# Reading the interface between a minibinder and a bacterial pyrophosphokinase

The starting design was an 84-residue minibinder that laid its third and fourth helices against bacterial 2-amino-4-hydroxy-6-hydroxymethyldihydropteridine pyrophosphokinase. All structures and changes in binding described here were computed, not measured.

Target sequence: MSGRSEVRAFLSLGGNLGDPRQSMAAALRIIDADPATRVGAVSSLYRTPPWGDVVQPDFLNCAAEVQTRRSARDLLELCLGAERQLKRVRTIPGGPRLIDVDVLSYGDETVREEGLEIPHPRMLSRAFVLLPLREIAPDLLLEGRSLDAWIATVDSDGISVVTEGGEWWQA

Starting binder: NNPSEETYTLEELEKALEKYKEEYPDYDPKVFEIIEENLPKWENMTVKEMSKYAKKVLKKLGASKDDLEIVQMFPIFIFKHLGQ

Folding the sequences together gives this model.
Amino acid sequence: MSGRSEVRAFLSLGGNLGDPRQSMAAALRIIDADPATRVGAVSSLYRTPPWGDVVQPDFLNCAAEVQTRRSARDLLELCLGAERQLKRVRTIPGGPRLIDVDVLSYGDETVREEGLEIPHPRMLSRAFVLLPLREIAPDLLLEGRSLDAWIATVDSDGISVVTEGGEWWQA
Amino acid sequence: NNPSEETYTLEELEKALEKYKEEYPDYDPKVFEIIEENLPKWENMTVKEMSKYAKKVLKKLGASKDDLEIVQMFPIFIFKHLGQ
């Protein structure tokens, strides 16, 4: 059994500080530069209103497909490394963020370890995750149901595409 | 079938909340109290309408994003376990 098998995984990216398009593009380039990982499909950029009373800019969000020979833990560490290289800004809960990169899924695996839960435990309630993910993986099933079924259960008001297509990160 | 158009009686919602608490005992009890206080308003709503209403209520209360997500996972829990 070779340790060279690729696994299809999905990531969610988001932020609202500085230039989130550039931060998210930089994060994808860092991930794509990894010898064991390559970025595949990338969604449009979506704009999401922030939550709460804190006055802050709208978030940009996207989803990305990767093919990786990294383990789920090592893929998480790659994503955290990208956040650190981009000098992740810590704010109050629910406040502004420079860049977040989350692992949504890793093949068909279920992982429940300290600091790592896959599939991501809150993704089914997050329209800003589900909408971009549907764009790049329209046939993906989560817990046996289509993304359209899950999207029909969440409030997606205020979320819109602001940059169409998945080539924005390479320019 | 379109499970996202289903509605539920108050009795069904109360039973679902009991199971939700049992499955997620580490969630903040204050969040379960918020859900319980709003169950009568959710009777005969679709799960999407519940999610939208919950967001509105939690915004007026100044709830954290974490509280919002926990409350919004309850309609997802209903759909996951009772929907088709």

Binder helix 3 ran past target Thr153 and offered lysines to target Asp155 and Asp157. Its end, the following loop and the start of helix 4 gathered around target Trp51. Helix 4 then crossed target Arg122 and Arg126 to reach a patch around target Trp150.

Each variant made two swaps in the incumbent, the best binder so far.

## The helix 4 tip and the tail

The first variant combined p.Phe79Leu and p.Gly83Arg. Binder Phe79 had rested against target Arg145, Trp150 and Thr153, with a backbone hydrogen bond to that arginine, which binder Gly83 grazed. This variant was dropped, as it was predicted to bind far worse. It could not be placed reliably on the target. Leucine may have covered too little of the ring's patch, though the added arginine could also have mattered.

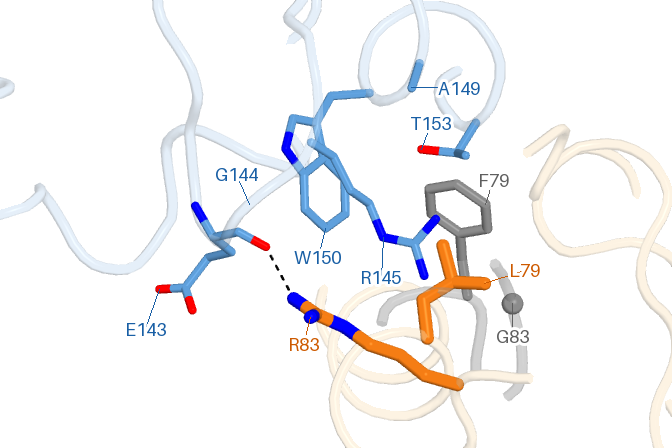
The p.Phe79Leu and p.Gly83Arg swaps (old side chains gray, new orange) near target Glu143, Arg145, Trp150 and Thr153 (blue). These views use one predicted model apiece and draw its polar contacts as dashes; a bond that most other predictions lack is treated as absent in the text.

Next came p.Glu37Lys and p.Gly83Pro. Binder Glu37, in helix 2, had no lasting target partner, and Gly83 only brushed target Arg145. In the predictions, the pair appeared to compromise binding. Neither new residue engaged the target, and binder Ser4 lost target Ala152. Proline may have constrained a tail that needed flexibility.

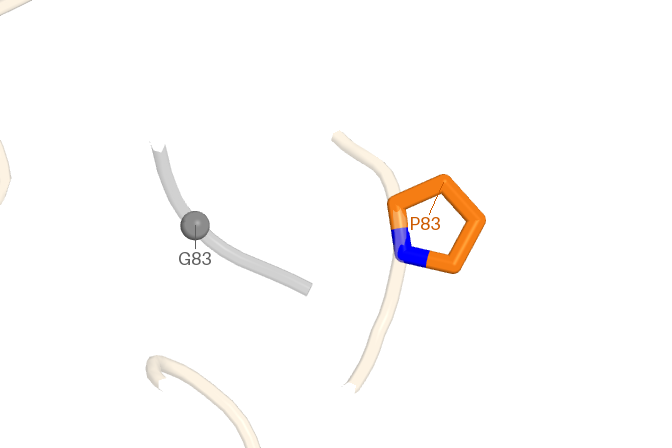
The p.Gly83Pro swap, with the old binder laid onto the new pose and no target residue close enough to draw.

## Helix 3 and the start of helix 4

The swaps p.Lys65Val and p.Asp66Tyr changed neighbours: binder Lys65 had touched target Trp51 and Gly94, while binder Asp66 had no regular contact. With these, the modelled binder ended up binding far worse. Valine kept only the tryptophan, and tyrosine skimmed target Arg122. Since aspartate suits a helix's first turn and valine favors helices poorly, helix 4 may have been destabilized.

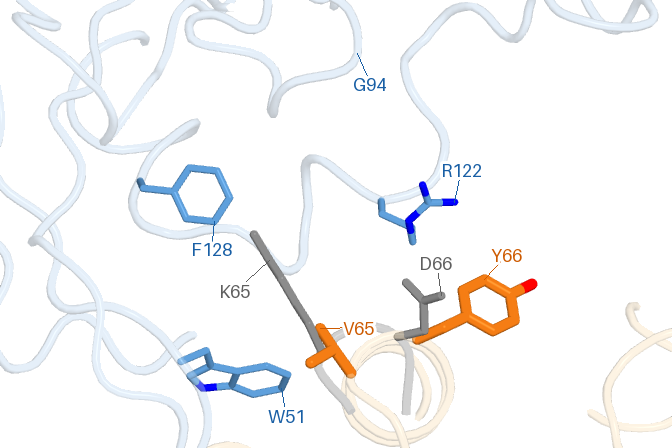
The p.Lys65Val and p.Asp66Tyr swaps beside target Trp51, Gly94, Arg122 and Phe128.

Another variant paired p.Lys48Glu with p.Ile70Val. The lysine had leaned on target Thr153, and the isoleucine had just reached target Arg122. The prediction: a far worse binder. No dependable pose emerged, so repulsion between the new glutamate and the target's acidic loop was only a possible explanation.

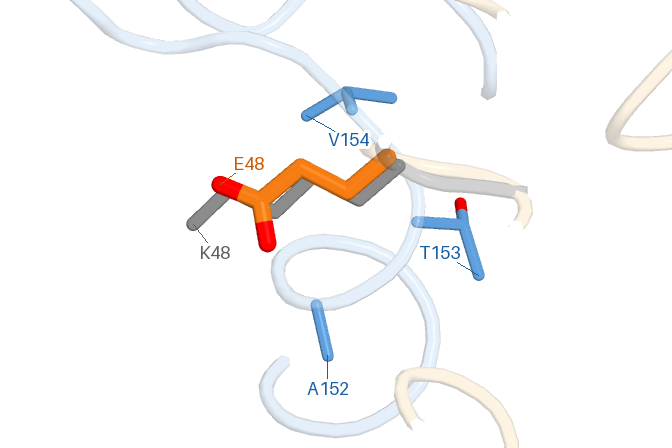
The p.Lys48Glu swap, laid onto the earlier pose, near target Ala152, Thr153 and Val154.

Then p.Lys55Ile and p.Lys65Arg replaced lysines that touched target Trp51. The first also formed a salt bridge with target Asp155, and the second met target Gly94. Once these swaps were made, the binder was expected to grip more loosely than the incumbent. Neither replacement held a steady contact, so the lost packing and charge pairing were the likely cost.

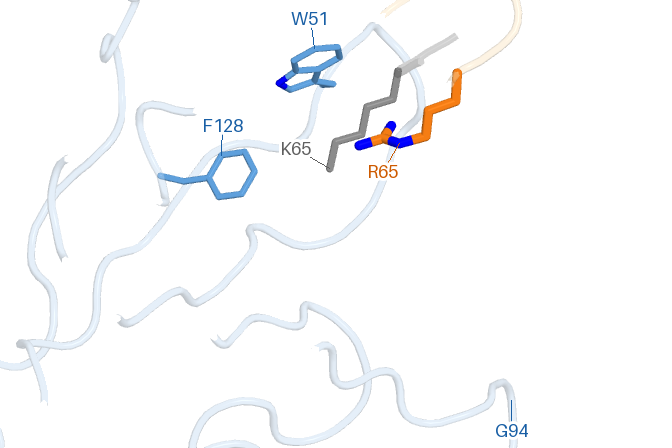
The p.Lys65Arg swap with target Trp51, Gly94 and Phe128.

Still on the starting design, p.Val47Leu and p.Lys65Glu changed a valine against target Thr153 and the lysine against target Trp51 and Gly94. This variant was a keeper, predicted to bind better, and became the incumbent. Leucine kept the threonine contact, while glutamate formed a salt bridge with target Arg97. Binder Lys48 moved from target Thr153 to Val154, and binder Ser4 left target Ala152. The charge pair plausibly helped, but so might leucine's greater reach and preference for helices.

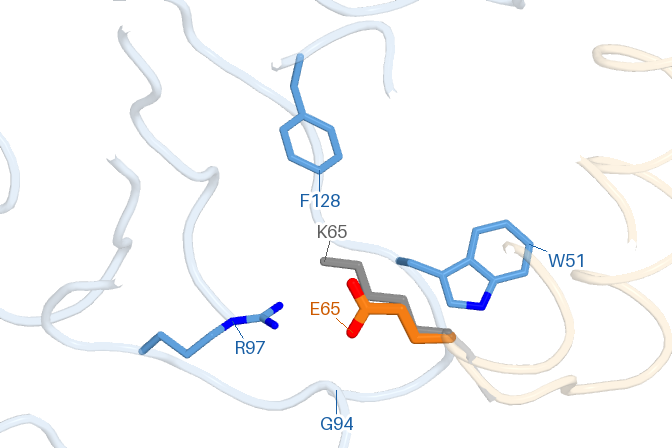
The p.Lys65Glu swap with target Trp51, Gly94, Arg97 and Phe128.

## The periphery and the surroundings of target Trp51

The swaps p.Glu6Lys and p.Tyr20Phe altered the binder's opening loop and helix 1, at residues without persistent target contacts. By the calculations, they appeared to weaken binding. Both replacements also stayed off the target, yet binder Met73 lost target Ser125. The effect was presumably indirect.

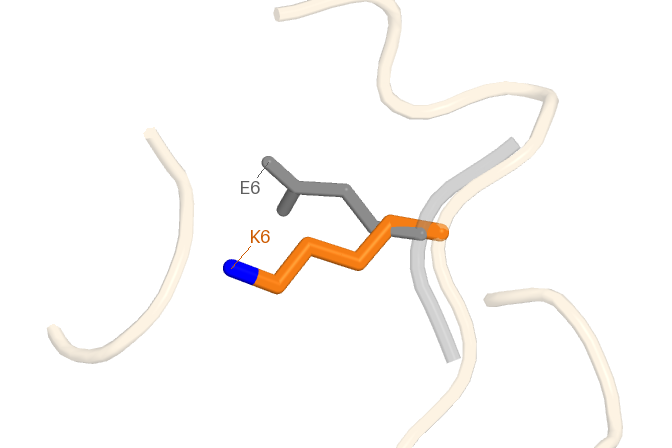
The p.Glu6Lys swap, with no target residue near enough to show.

Next were p.Ala63Ile and p.Asp66Leu. The alanine's backbone had hydrogen-bonded to target Trp51, whereas the aspartate had no stable partner. As for this pair, the binder came out far worse in predicted binding, with no trustworthy placement. Bulky nonpolar side chains may have distorted the turn into helix 4.

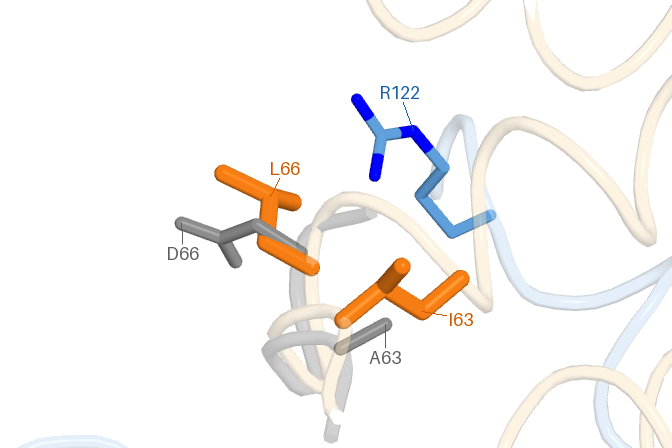
The p.Ala63Ile and p.Asp66Leu swaps, laid onto the earlier pose, with target Arg122.

The swaps p.Leu47His and p.Leu68Lys replaced leucines lying against target Thr153 and Trp51, respectively. The computed verdict: a worse binder. Both contacts survived, and binder Ser51 gained a hydrogen bond to the backbone of target Thr153. However, binder Lys48 lost target Ala152, and binder Lys59 and Ala63 both let go of target Trp51. A charge at position 68 may have unsettled the cradle around that ring.

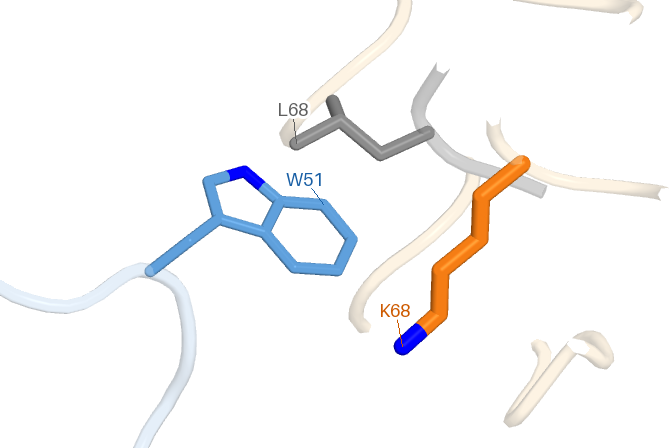
The p.Leu68Lys swap beside target Trp51.

## Around target Trp150 and Thr153

Then came p.Thr9Ser, in a loop, and p.Pro75Phe, within helix 4. Neither old residue had consistently touched the target. With both swaps made, the binder was predicted to grip more tightly than the incumbent, and replaced it. Serine stayed off the interface, phenylalanine only brushed target Thr153, and binder Ser51 gained contact with target Asp155. Proline cannot donate a helix's backbone hydrogen bond, so removing it may have steadied helix 4, although neither swap was tested alone.

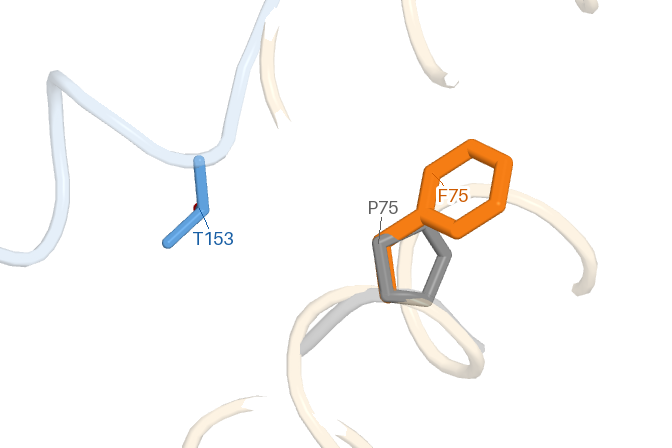
The p.Pro75Phe swap near target Thr153.

On this new incumbent, p.Asp66Tyr was joined by p.Phe79Leu. The aspartate now grazed target Arg122, and the phenylalanine lay against target Arg145, Ala149, Trp150 and Thr153. The variant was one to drop, with far worse predicted binding. Tyrosine likewise only grazed its arginine. Leucine lost target Ala149 but kept the other contacts, including the backbone hydrogen bond to target Arg145. Such modest changes did not fully explain the fall.

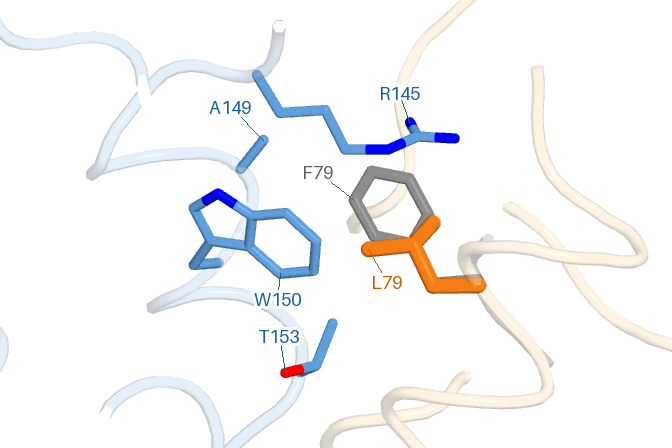
The p.Phe79Leu swap among target Arg145, Ala149, Trp150 and Thr153.

The same p.Phe79Leu swap, at that same patch, was then paired with p.Glu69Ile. Binder Glu69 had lain along target Arg122 and formed salt bridges with it and target Arg126. In the modelling, this appeared to damage binding severely, and no credible pose remained. Isoleucine cannot pair with arginine, so helix 4 had probably been weakened at both sites.

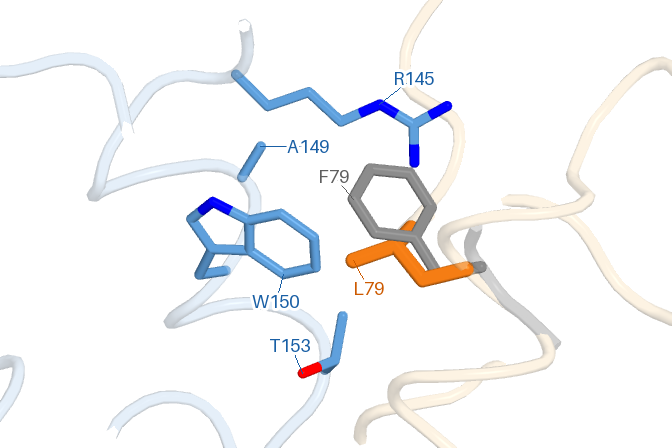
The p.Phe79Leu swap, laid onto the earlier pose, with target Arg145, Ala149, Trp150 and Thr153.

The swaps p.Pro3Ile and p.Leu47Met changed residues touching target Ala149 and Thr153, respectively. Here the binder ended up with far worse computed binding. Both replacements kept those partners, while binder Ser51 lost target Asp155. The contacts offered little explanation for so large a decline.

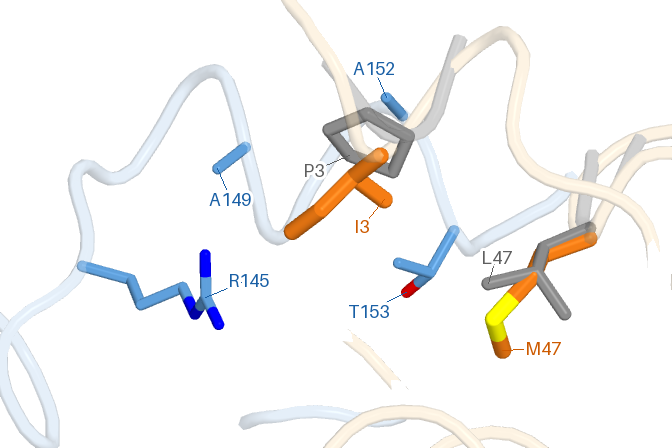
The p.Pro3Ile and p.Leu47Met swaps near target Arg145, Ala149, Ala152 and Thr153.

## The connecting loop and its flanking helices

Next, p.Gly62Ala accompanied p.Met73Phe. The loop glycine had no steady partner, and the methionine had rested on target Ser125. The modelled result: a far worse binder. The pose shifted, alanine stayed unengaged, phenylalanine only skimmed target Pro121 and Ser125, and binder Ser51 lost target Asp155. The rigid ring may have fitted poorly, or the turn may have needed glycine's freedom.

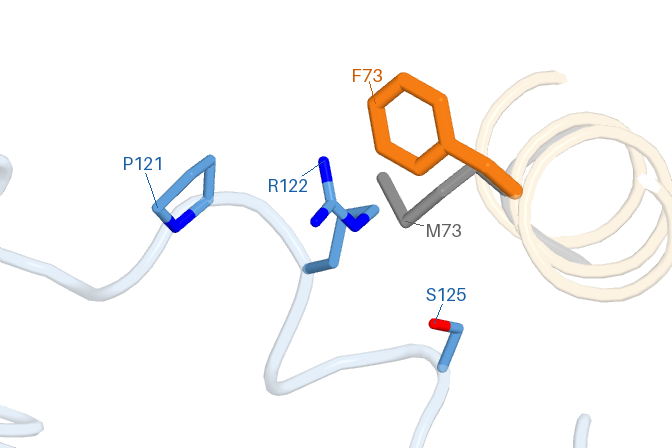
The p.Met73Phe swap beside target Pro121, Arg122 and Ser125.

The swaps p.Leu47Glu and p.Ser64Asn replaced the leucine against target Thr153 and a serine just within reach of target Trp51. Once they were made, the binder was expected to hold far more loosely than the incumbent. Its placement became uncertain. A charge may have been unwelcome where leucine had packed, though the loop swap could also have contributed.

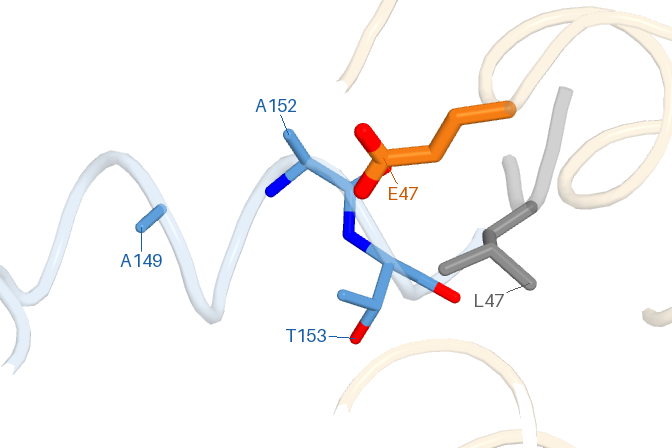
The p.Leu47Glu swap, laid onto the earlier pose, near target Ala149, Ala152 and Thr153.

Another variant carried p.Lys55His and p.Glu65Trp. In this incumbent both old residues touched target Trp51, and the lysine also held target Asp155 through packing, a salt bridge and a hydrogen bond to its backbone. The variant brought no predicted gain or loss, so the incumbent stayed. Histidine still touched both partners but lost the polar bonds. Tryptophan met target Trp51 and Phe128, while binder Lys52 picked up a salt bridge with target Asp155. These gains may have offset the losses.

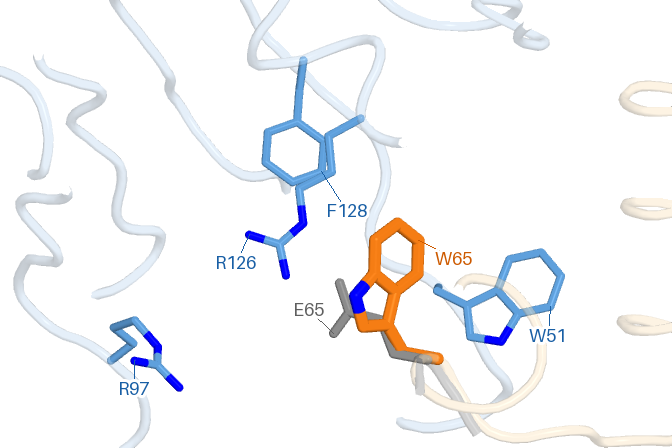
The p.Glu65Trp swap with target Trp51, Arg97, Arg126 and Phe128.

The swaps p.Ser64Phe and p.Ile76Met changed the serine that grazed target Trp51 and an isoleucine nestled against target Leu124 and Trp150. According to the predictions, they appeared to compromise binding heavily, leaving no reliable pose. Methionine may have suited the hydrophobic patch less well, or phenylalanine may have disrupted the entry to helix 4.

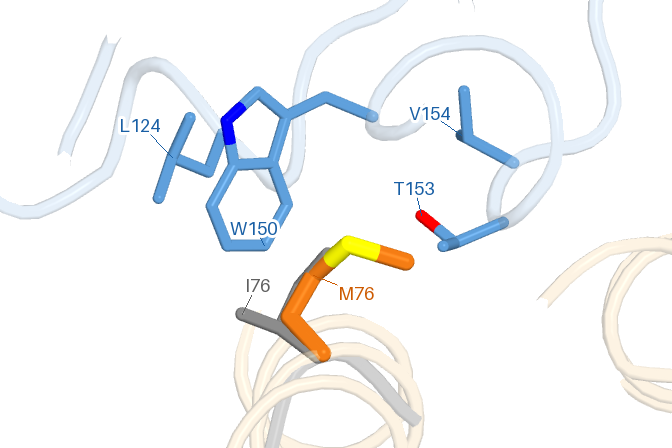
The p.Ile76Met swap, laid onto the earlier pose, with target Leu124, Trp150, Thr153 and Val154.

## The whole interface

The best design carried p.Thr9Ser, p.Val47Leu, p.Lys65Glu and p.Pro75Phe. It was predicted to bind far better than the start, with a confidently modelled interface.

Final binder: NNPSEETYSLEELEKALEKYKEEYPDYDPKVFEIIEENLPKWENMTLKEMSKYAKKVLKKLGASEDDLEIVQMFFIFIFKHLGQ

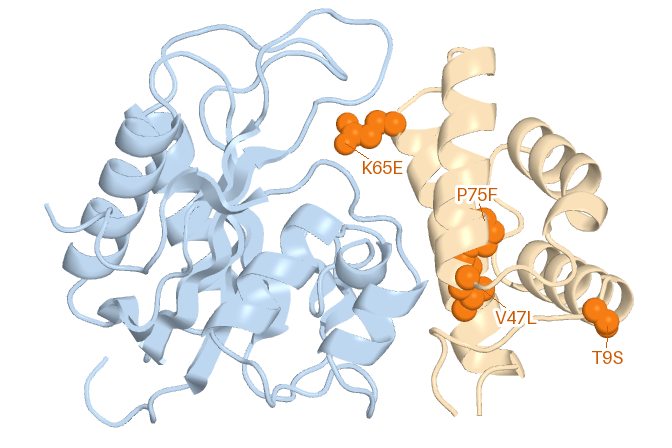
The final complex, with the target pale blue, the binder pale orange and side chains differing from the start as orange spheres.

Because swaps came in pairs, preferences at single positions remained inferences. Along binder helix 4, the predictions favored acidic Glu69 facing target Arg122 and Arg126, flexible Met73 against target Ser125, and hydrophobic Ile76 and aromatic Phe79 around target Trp150. Binder Lys80 and Lys52, never varied, supplied positive charges to target Glu143 and Asp157, respectively.

Around target Trp51, the predictions favored an intact cradle of binder Lys55, Leu58, Lys59, Ala63 and Leu68, with a lysine available to target Asp155. Binder position 65 accommodated glutamate or tryptophan, and the glutamate's bridge to target Arg97 did not persist in the final design. Against target Thr153, leucine fared best at binder position 47.

The predictions argued against proline within helix 4, larger side chains in the turn leading into it, charges replacing binder Leu47 or Leu68, and giving up the ring of binder Phe79.